# Nanobody design against a phage gp6-like head-tail connector protein

The target is a phage gp6-like head-tail connector protein from an uncultured archaeon.

Target sequence: MATIFNTPQDVERAIAVIEWSRQYMEMNQAHISKIEYVQASLLLLRRAAGTTADLPEDRAQLVASTLKNCIKFHDLNSAEPIDPAWVSSLPALQGVRADWF

Starting nanobody, numbered sequentially along the chain: DVQLVESGGGLVQAGGSLRLSCAASGFTLSKYLTYWGRQAPGKGREWVSGISAYAGLKAYASSVKGRFTISRDNAKNTLYLQMNNLKPEDTALYYCVKREWIDDEDRNTYRDIDYWGQGTQVTVSS

This is the structural model for those sequences.
């Protein structure tokens, strides 16, 4: 089991960031090949809402990869970047490749 | 019971502005993904702009980016769409949507369920 998040509020914020990307991809018919990863990550996090989302290692890697790519996607397409202090507070995201976009 | 009531539509000349409102009742607007969609005559439904639960992350269709602004007033439980520099191709029935998810444990997945308002007509003359 691995943990990406420090608090349940981190899980809620991650859901919002990933859901933002899902909605943008559907709305603009963009990057449809990534939708399965986004949906799988949302299922895992939504079921773990109210917790810190302790996940098996392979699921934690999927979620971490999805989240970091969705942060990058959001920041490329929004005037307000995701708070860098929050992103830095999640050490499991360091070293994760963000190359979907 | 969930209700979404849109208002603020009307007839406007190209280049003009309108502000749409969506009064939500039966749920707390900030707890759910909510968005504006539109449907022009003879066309399918098109997503326009959305705002995420809690954090309020905003997204826009490429066709309206820079011209439309989504916002939410949590005290009034109301979603807004400010539409500037309107074009004839923006003519459509605009509706607001609440999206929530339901766990489908049997299929190890989830389903989205959308609740729709009745819509408000926007007509942009050339």
């Amino acid at each position: 089991m691995a943990t990406i998040f420090n608090t349940p509020q981190d899980v809620e914020r991650a859901i919002a960031v990933i859901e933002w990307s899902r909605q943008y991809m559907e709305m603009n018919q963009a990057h449809i090949s990534k939708i399965e990863y986004v949906q799988a990550s949302l299922l895992l996090l939504r079921r773990a809402a109210g917790t810190t989302a302790d996940l098996p290692e392979d699921r934690a890697q999927l979620v971490a990869s999805t989240l970091k790519n969705c942060i990058k996607f959001h920041d490329l397409n929004s005037a307000e970047p995701i708070d860098p202090a929050w992103v830095s507070s999640l050490p499991a995201l360091q070293g994760v490749r963000a190359d979907w976009f | 019971d969930v209700q979404l009531v849109e208002s603020g539509g009307g007839l406007v000349q190209a280049g003009g502005s309108l502000r749409l409102s969506c009064a939500a009742s039966g749920f707390t607007l900030s707890k759910y993904l909510t968005y504006w969609g539109r449907q022009a005559p003879g066309k399918g439904r098109e997503w326009v702009s959305g705002i995420s639960a809690y954090a309020g992350l905003k997204a826009y269709a490429s066709s309206v980016k820079g011209r439309f602004t989504i916002s939410r007033d949590n005290a009034k439980n109301t979603l807004y769409l400010q539409m500037n520099n309107l074009k004839p191709e923006d003519t459509a029935l605009y509706y607001c949507v609440k999206r929530e998810w339901i766990d489908d444990e049997d299929r190890n997945t989830y389903r989205d369920i959308d609740y729709w308002g009745q819509g408000t007509q926007v007509t942009v003359s050339s």

Every structure and outcome here is computed by a prediction model, and no binding has been measured.

## CDR1 and the loops beside it

Q: Trial 1 makes L33D in the binder's CDR1. What happens?

A: Predicted affinity falls sharply. L33 lies against target E19 and Q23, and with aspartate there the model cannot place the binder reliably. Trading a hydrophobic side chain for a negative one near E19 may be costly in this particular design.

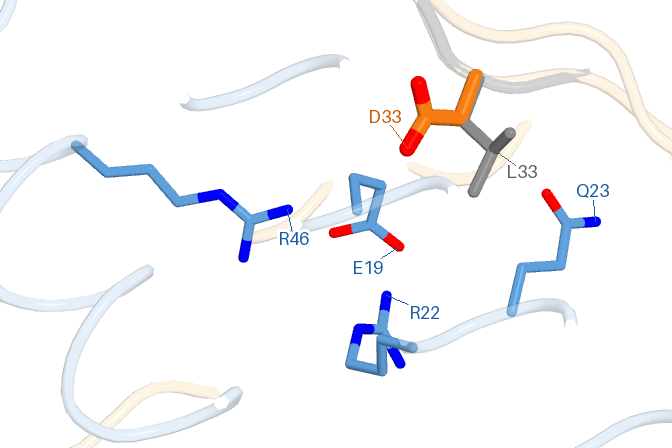
L33D overlaid on the earlier pose near target E19, R22, Q23 and R46, with the old side chain gray, the new one orange and target residues blue. These views use one predicted model apiece and draw its polar contacts as dashes; the text follows the consensus of the predictions, so the two can differ.

Q: Trial 2 returns to the starting design and combines L33F in CDR1, A53V in CDR2 and Y110K in CDR3. How does it rank?

A: Far lower, with no dependable binding geometry. Binder L33 meets target E19 and Q23, A53 grazes target A16, and Y110 rests on target Q39 and L43. Lysine would replace a broad ring with a positive charge in an arginine-rich area, but any of the three mutations could be responsible.

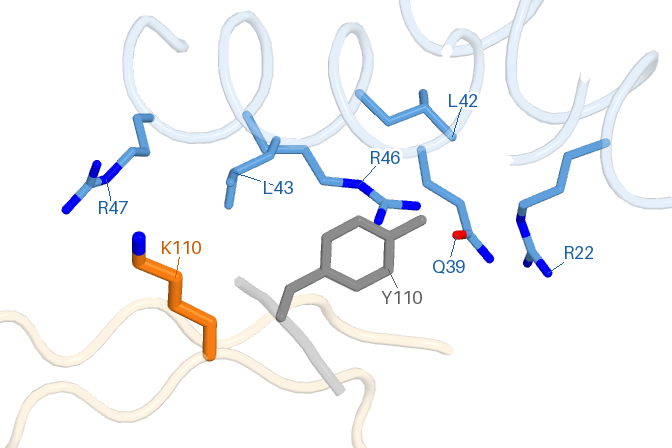
Y110K with target R22, Q39, L42, L43, R46 and R47.

Q: Trial 3 joins G50T and L57V in CDR2 with Y110F in CDR3. What is the effect?

A: Predicted affinity drops steeply and the pose becomes uncertain. Binder G50 has no lasting target contact, while L57 nestles among target A16, V17, W20, H74 and I82. Valine shortens that side chain, threonine adds bulk at 50, and phenylalanine removes the hydroxyl at 110. Their effects cannot be separated.

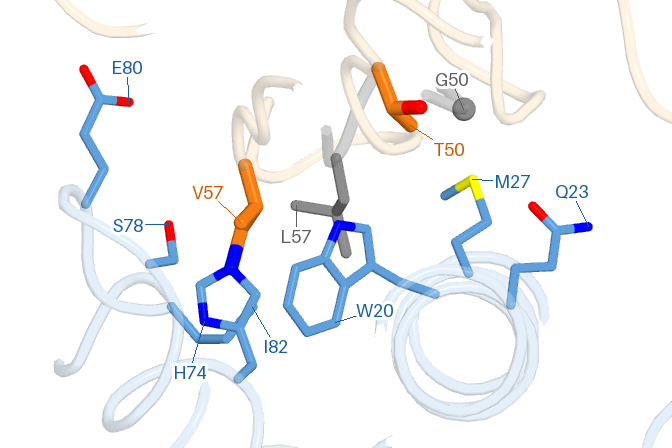
L57V and G50T with target W20, Q23, M27, H74, S78, E80 and I82.

## Along CDR3 and CDR2

Q: Trial 4 makes E105A in CDR3. How does it compare?

A: It ranks about the same, and the starting design stays. Both glutamate and alanine only brush target R47, so the negative charge here seems to contribute little.

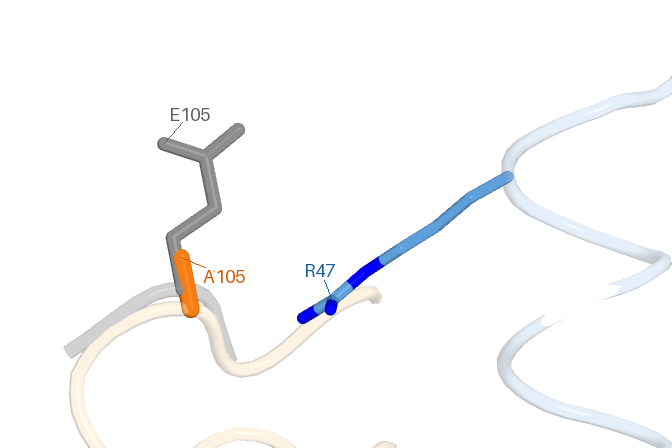
E105A beside target R47.

Q: Trial 5 makes L57F in CDR2. What follows?

A: A large fall in predicted affinity. Leucine fits the mostly hydrophobic patch of target A16, V17, W20, H74 and I82, whereas the phenylalanine variant has no reliable pose. A rigid ring is probably the wrong shape for this patch, even though it is hydrophobic.

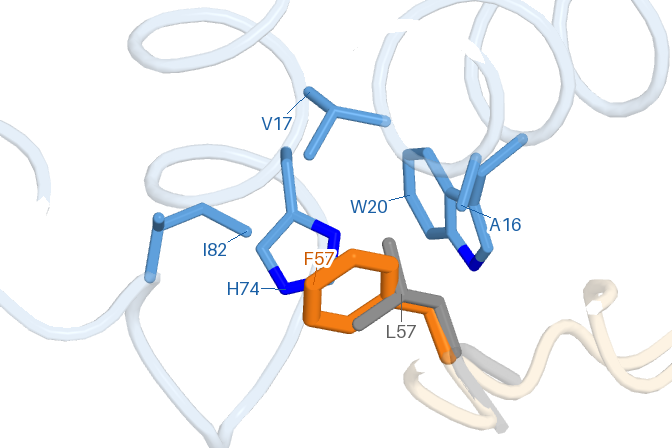
L57F with target A16, V17, W20, H74 and I82.

Q: Trial 6 makes T109I in CDR3. Where does it rank?

A: Far lower, and the model loses confidence in the complex. Binder T109 makes only glancing contact with target L43 and R47, too little to explain the loss. Threonine may help shape the loop, whose neighboring N108 hydrogen-bonds to target R47.

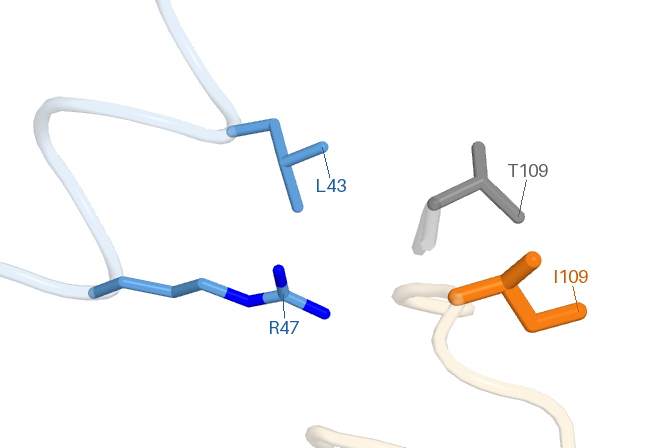
T109I with target L43 and R47.

Q: Trial 7 makes A53V alone in CDR2. What happens?

A: Predicted affinity falls a long way. Alanine just reaches target A16, and valine leaves the binder's placement unresolved. That faint contact offers no explanation, though a branched side chain might distort the loop. This mutation could have been enough to account for trial 2.

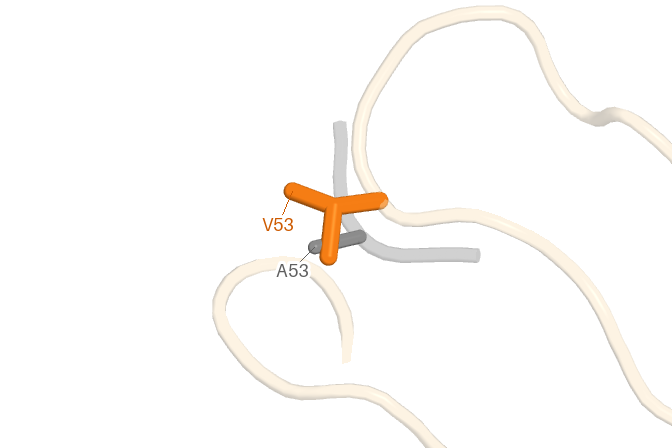
A53V overlaid on the earlier pose, with no target residue close enough to draw.

Q: Trial 8 makes S52T in CDR2. What is the result?

A: Predicted affinity rises, making this the best design so far. Serine only skims target A16, while threonine sits against A16, E19 and W20. Its extra methyl group appears to fill space along the target helix while the hydroxyl is retained. Elsewhere, binder Y60 gains a backbone hydrogen bond to target N28 and binder A61 meets target M27, although binder L57 loses touch with target H74.

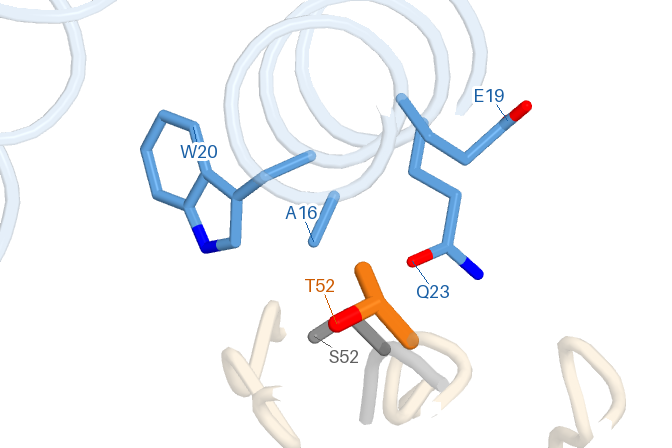
S52T with target A16, E19, W20 and Q23.

Q: With T52 carried forward, trial 9 adds W101L, Y110N and D112Y, all in CDR3. How does it fare?

A: It ranks much lower and has no trustworthy pose. Binder W101 lies against target R46, Y110 covers target Q39 and L43, and D112 forms a salt bridge with target R22. Two aromatic surfaces and a charge pair disappear together, so no single loss can be blamed.

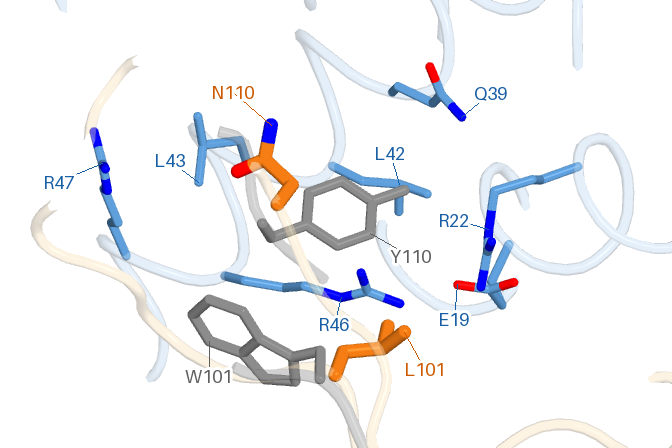
Y110N and W101L overlaid on the earlier pose near target E19, R22, Q39, L42, L43, R46 and R47.

Q: Trial 10 combines Y54H and K58L in CDR2 with R99F in CDR3. What does the model predict?

A: Predicted affinity falls heavily, and the docking is uncertain. Binder Y54 grazes target E12, and K58 makes a backbone hydrogen bond to target W20. Binder R99 sits near the like-charged target R22 but forms a salt bridge with target E26. Phenylalanine removes both the repulsion and the bridge, a trade that cannot be judged apart from the other mutations.

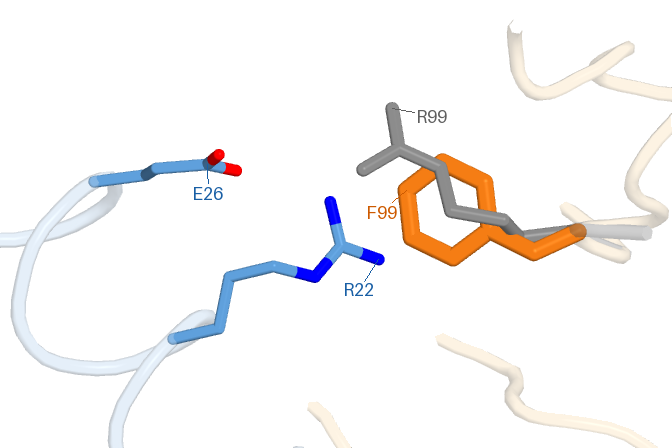
R99F overlaid on the earlier pose near target R22 and E26.

## In and around CDR1 and CDR2

Q: Trial 11 makes L29F in CDR1. What happens?

A: Predicted affinity rises sharply, and F29 joins T52 in the best design so far. Neither leucine nor phenylalanine keeps a contact with the target, so the effect is presumably indirect, perhaps through firmer packing beneath the loops. Binder Y35 now meets target Q23 and M27, and binder Y54 reaches target R13. Binder W47 loses contact with target Q23, as does binder A61 with target M27.

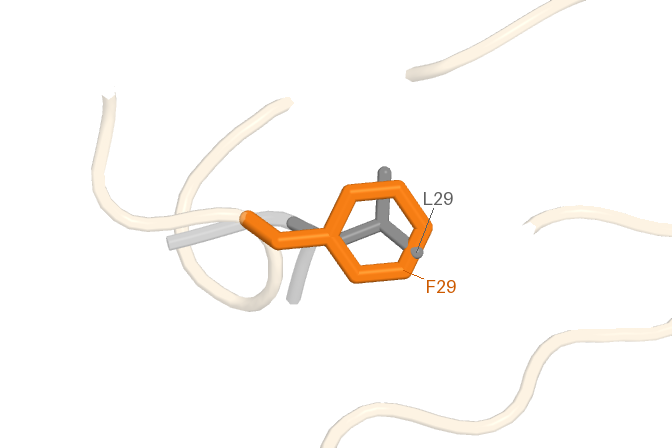
L29F, with no target residue close enough to draw.

Q: Trial 12 makes Y54L in CDR2. How does it rank?

A: Far below the best design so far. Tyrosine lies across target E12 and R13, and with leucine the model finds no convincing arrangement. A broad ring with a polar tip probably suits these long, charged side chains better than a smaller aliphatic group.

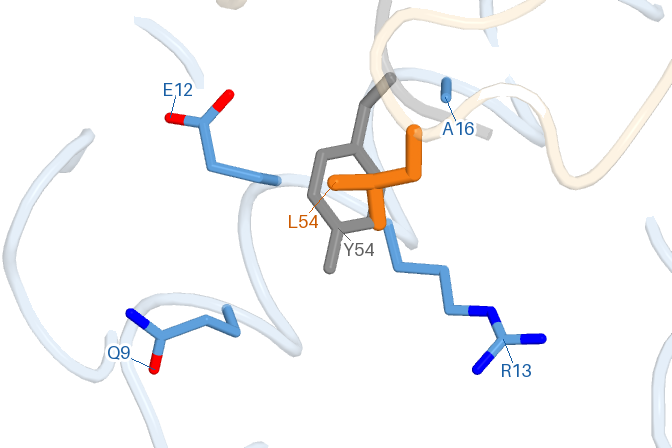
Y54L with target Q9, E12, R13 and A16.

Q: Trial 13 makes L57H in CDR2. What is the effect?

A: Predicted affinity drops greatly, again without a reliable pose. Leucine contacts target A16, V17, W20 and I82. Histidine brings both polarity and a flat ring to that greasy surface. Together with L57F, this suggests that the patch favors leucine's flexible aliphatic shape.

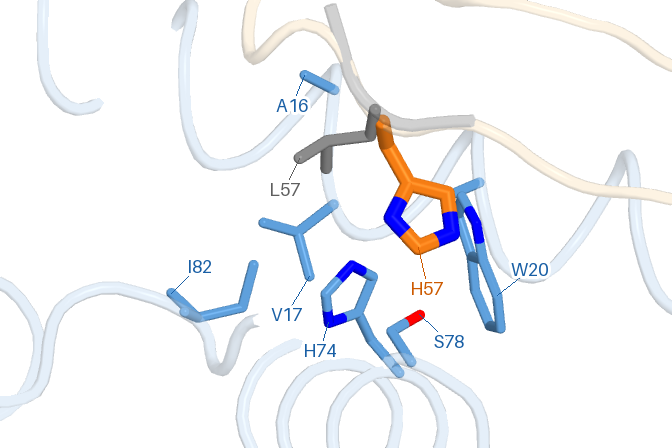
L57H overlaid on the earlier pose near target A16, V17, W20, H74, S78 and I82.

## Across the CDR loops

Q: Trial 14 makes I113V in CDR3. How does it compare?

A: Predicted affinity is essentially unchanged, and I113 stays. Neither side chain engages the target consistently, and the loop appears to tolerate being one carbon smaller here.

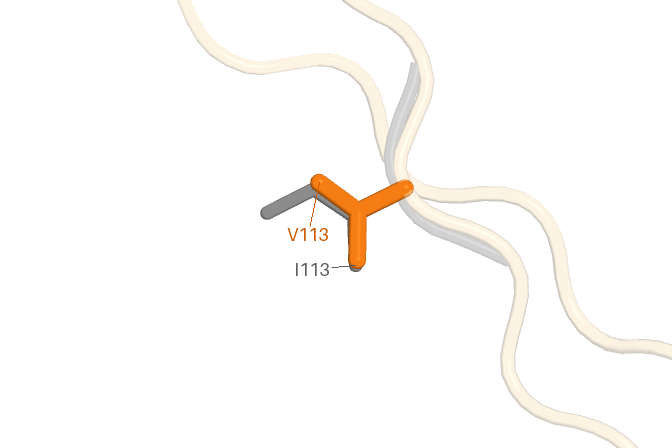
I113V, with no target residue close enough to draw.

Q: Trial 15 combines T34Y and Y35H in CDR1 with D112W in CDR3. What follows?

A: The variant ranks far lower and cannot be placed with confidence. Binder T34 lightly touches target Q23, while Y35 rests against target Q23 and M27. Binder D112 pairs with target R22, despite lying near the negative target E26. Added bulk, a smaller ring at 35 and the lost salt bridge are all possible causes.

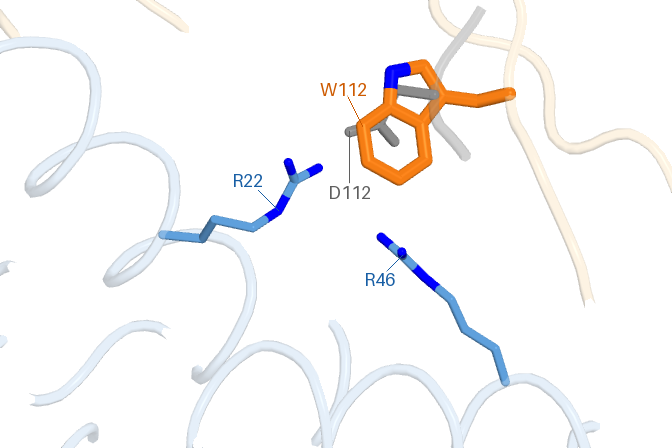
D112W overlaid on the earlier pose near target R22 and R46.

Q: Trial 16 makes T109D in CDR3. What happens?

A: There is a steep fall in predicted affinity, and the pose is unresolved. Threonine's marginal contacts with target L43 and R47 again explain little. Since both a hydrophobic and an acidic replacement fare badly, threonine may matter for the loop's conformation.

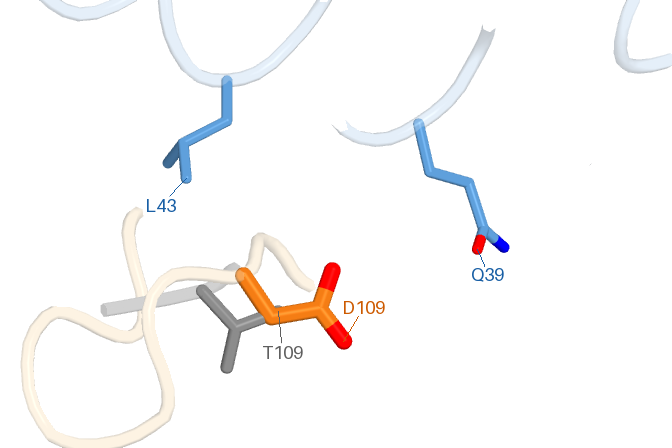
T109D with target Q39 and L43.

Q: Trial 17 makes T52S in CDR2. Where does it rank?

A: Much lower. Serine keeps contact with target A16 but loses E19 and W20. Binder Y35 also parts from target M27, and binder A59 from target Q23 and M27, while binder W47 regains target Q23. This reversal of trial 8 supports the idea that threonine's methyl group helps seat the binder.

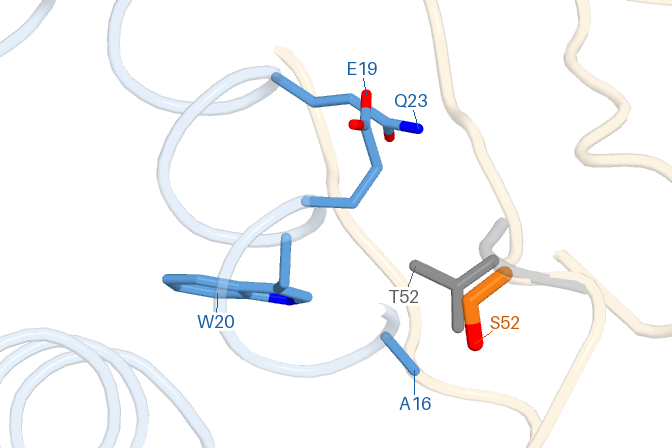
T52S with target A16, E19, W20 and Q23.

Q: Trial 18 combines L33D in CDR1 with I102V and E105A in CDR3. How does it fare?

A: It ranks higher, and all three mutations are carried forward. Binder D33 gives up leucine's packing against target E19 and Q23 and puts a like charge near E19. Position 102 stays clear of the target, and 105 still only brushes target R47. However, binder Y35 gains hydrogen bonds to target E19 and Q23, and binder W47 gains one to target E26. Binder T52 loses target E19 and W20, and binder A59 loses target Q23.

The new hydrogen bonds may outweigh those losses, but no one mutation can take the credit. L33D ranked far lower in trial 1, so its effect seems to depend on the surrounding sequence, which now includes F29, T52, V102 and A105.

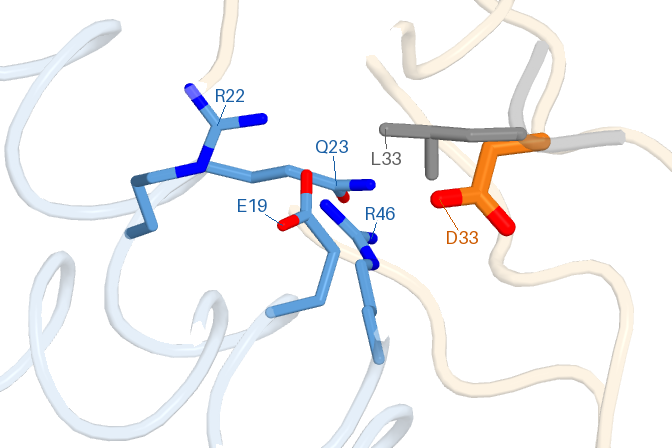
L33D with target E19, R22, Q23 and R46.

Q: Trial 19 adds D33N in CDR1 with L57V and K58M in CDR2. What is the result?

A: Predicted affinity falls sharply, leaving no dependable pose. Asparagine removes the like charge near target E19, and methionine could in principle keep K58's backbone hydrogen bond to target W20. Valine's shorter reach toward target A16, V17, W20 and I82 is a plausible cause, as in trial 3, but neither trial isolates it.

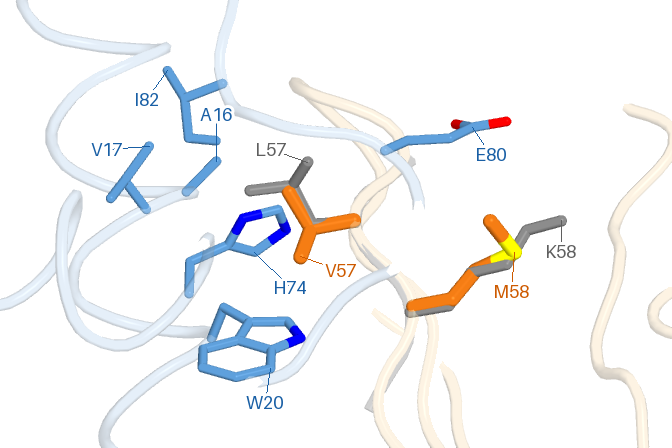
L57V and K58M overlaid on the earlier pose near target A16, V17, W20, H74, E80 and I82.

## The whole interface

The overall best design comes from trial 18 and carries L29F, L33D, S52T, I102V and E105A. It ranks far higher than the start, and its interface is predicted with confidence.

Final sequence: DVQLVESGGGLVQAGGSLRLSCAASGFTFSKYDTYWGRQAPGKGREWVSGITAYAGLKAYASSVKGRFTISRDNAKNTLYLQMNNLKPEDTALYYCVKREWVDDADRNTYRDIDYWGQGTQVTVSS

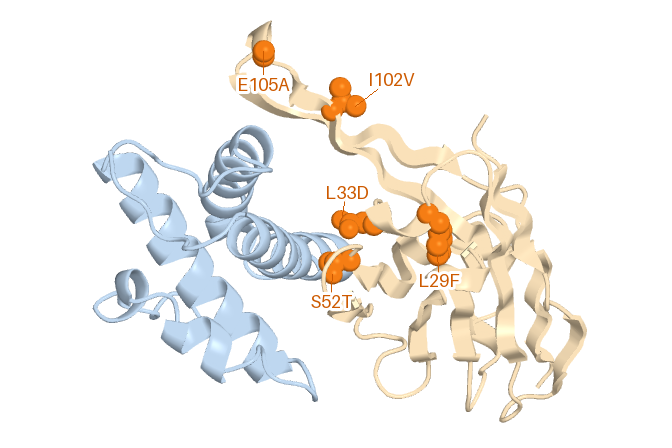
The final complex, with the target pale blue, the binder pale orange and side chains that differ from the start as orange spheres.

## What this target wants from a binder

At the hydrophobic patch of target A16, V17, W20 and I82, the predictions favor leucine at binder position 57, with threonine at 52 beside A16. They favor tyrosine at 54 against target E12 and R13, and phenylalanine at 29, apparently as internal support.

Around target E19, Q23, E26 and M27, the best model uses aromatic side chains that also hydrogen-bond, binder Y35 and W47. Binder K58 bonds to target W20, Y60 and S62 to target N28, and K65 to the backbone of target N77.

CDR3 supplies complementary charges and broad rings. Binder R99 pairs with target E26, D112 with target R22, and D103 and N108 with target R47. Binder W101 lies against target R46, and Y110 covers target R22, Q39, L42 and L43. Of these, R99, W101, Y110 and D112 were changed only in combinations, so their individual importance is uncertain.

The predictions argue against rings at binder position 57, valine at 53, serine at 52, leucine at 54, and isoleucine or aspartate at 109. They tolerate alanine at 105 and valine at 113, and accept aspartate at 33 only in the later combination.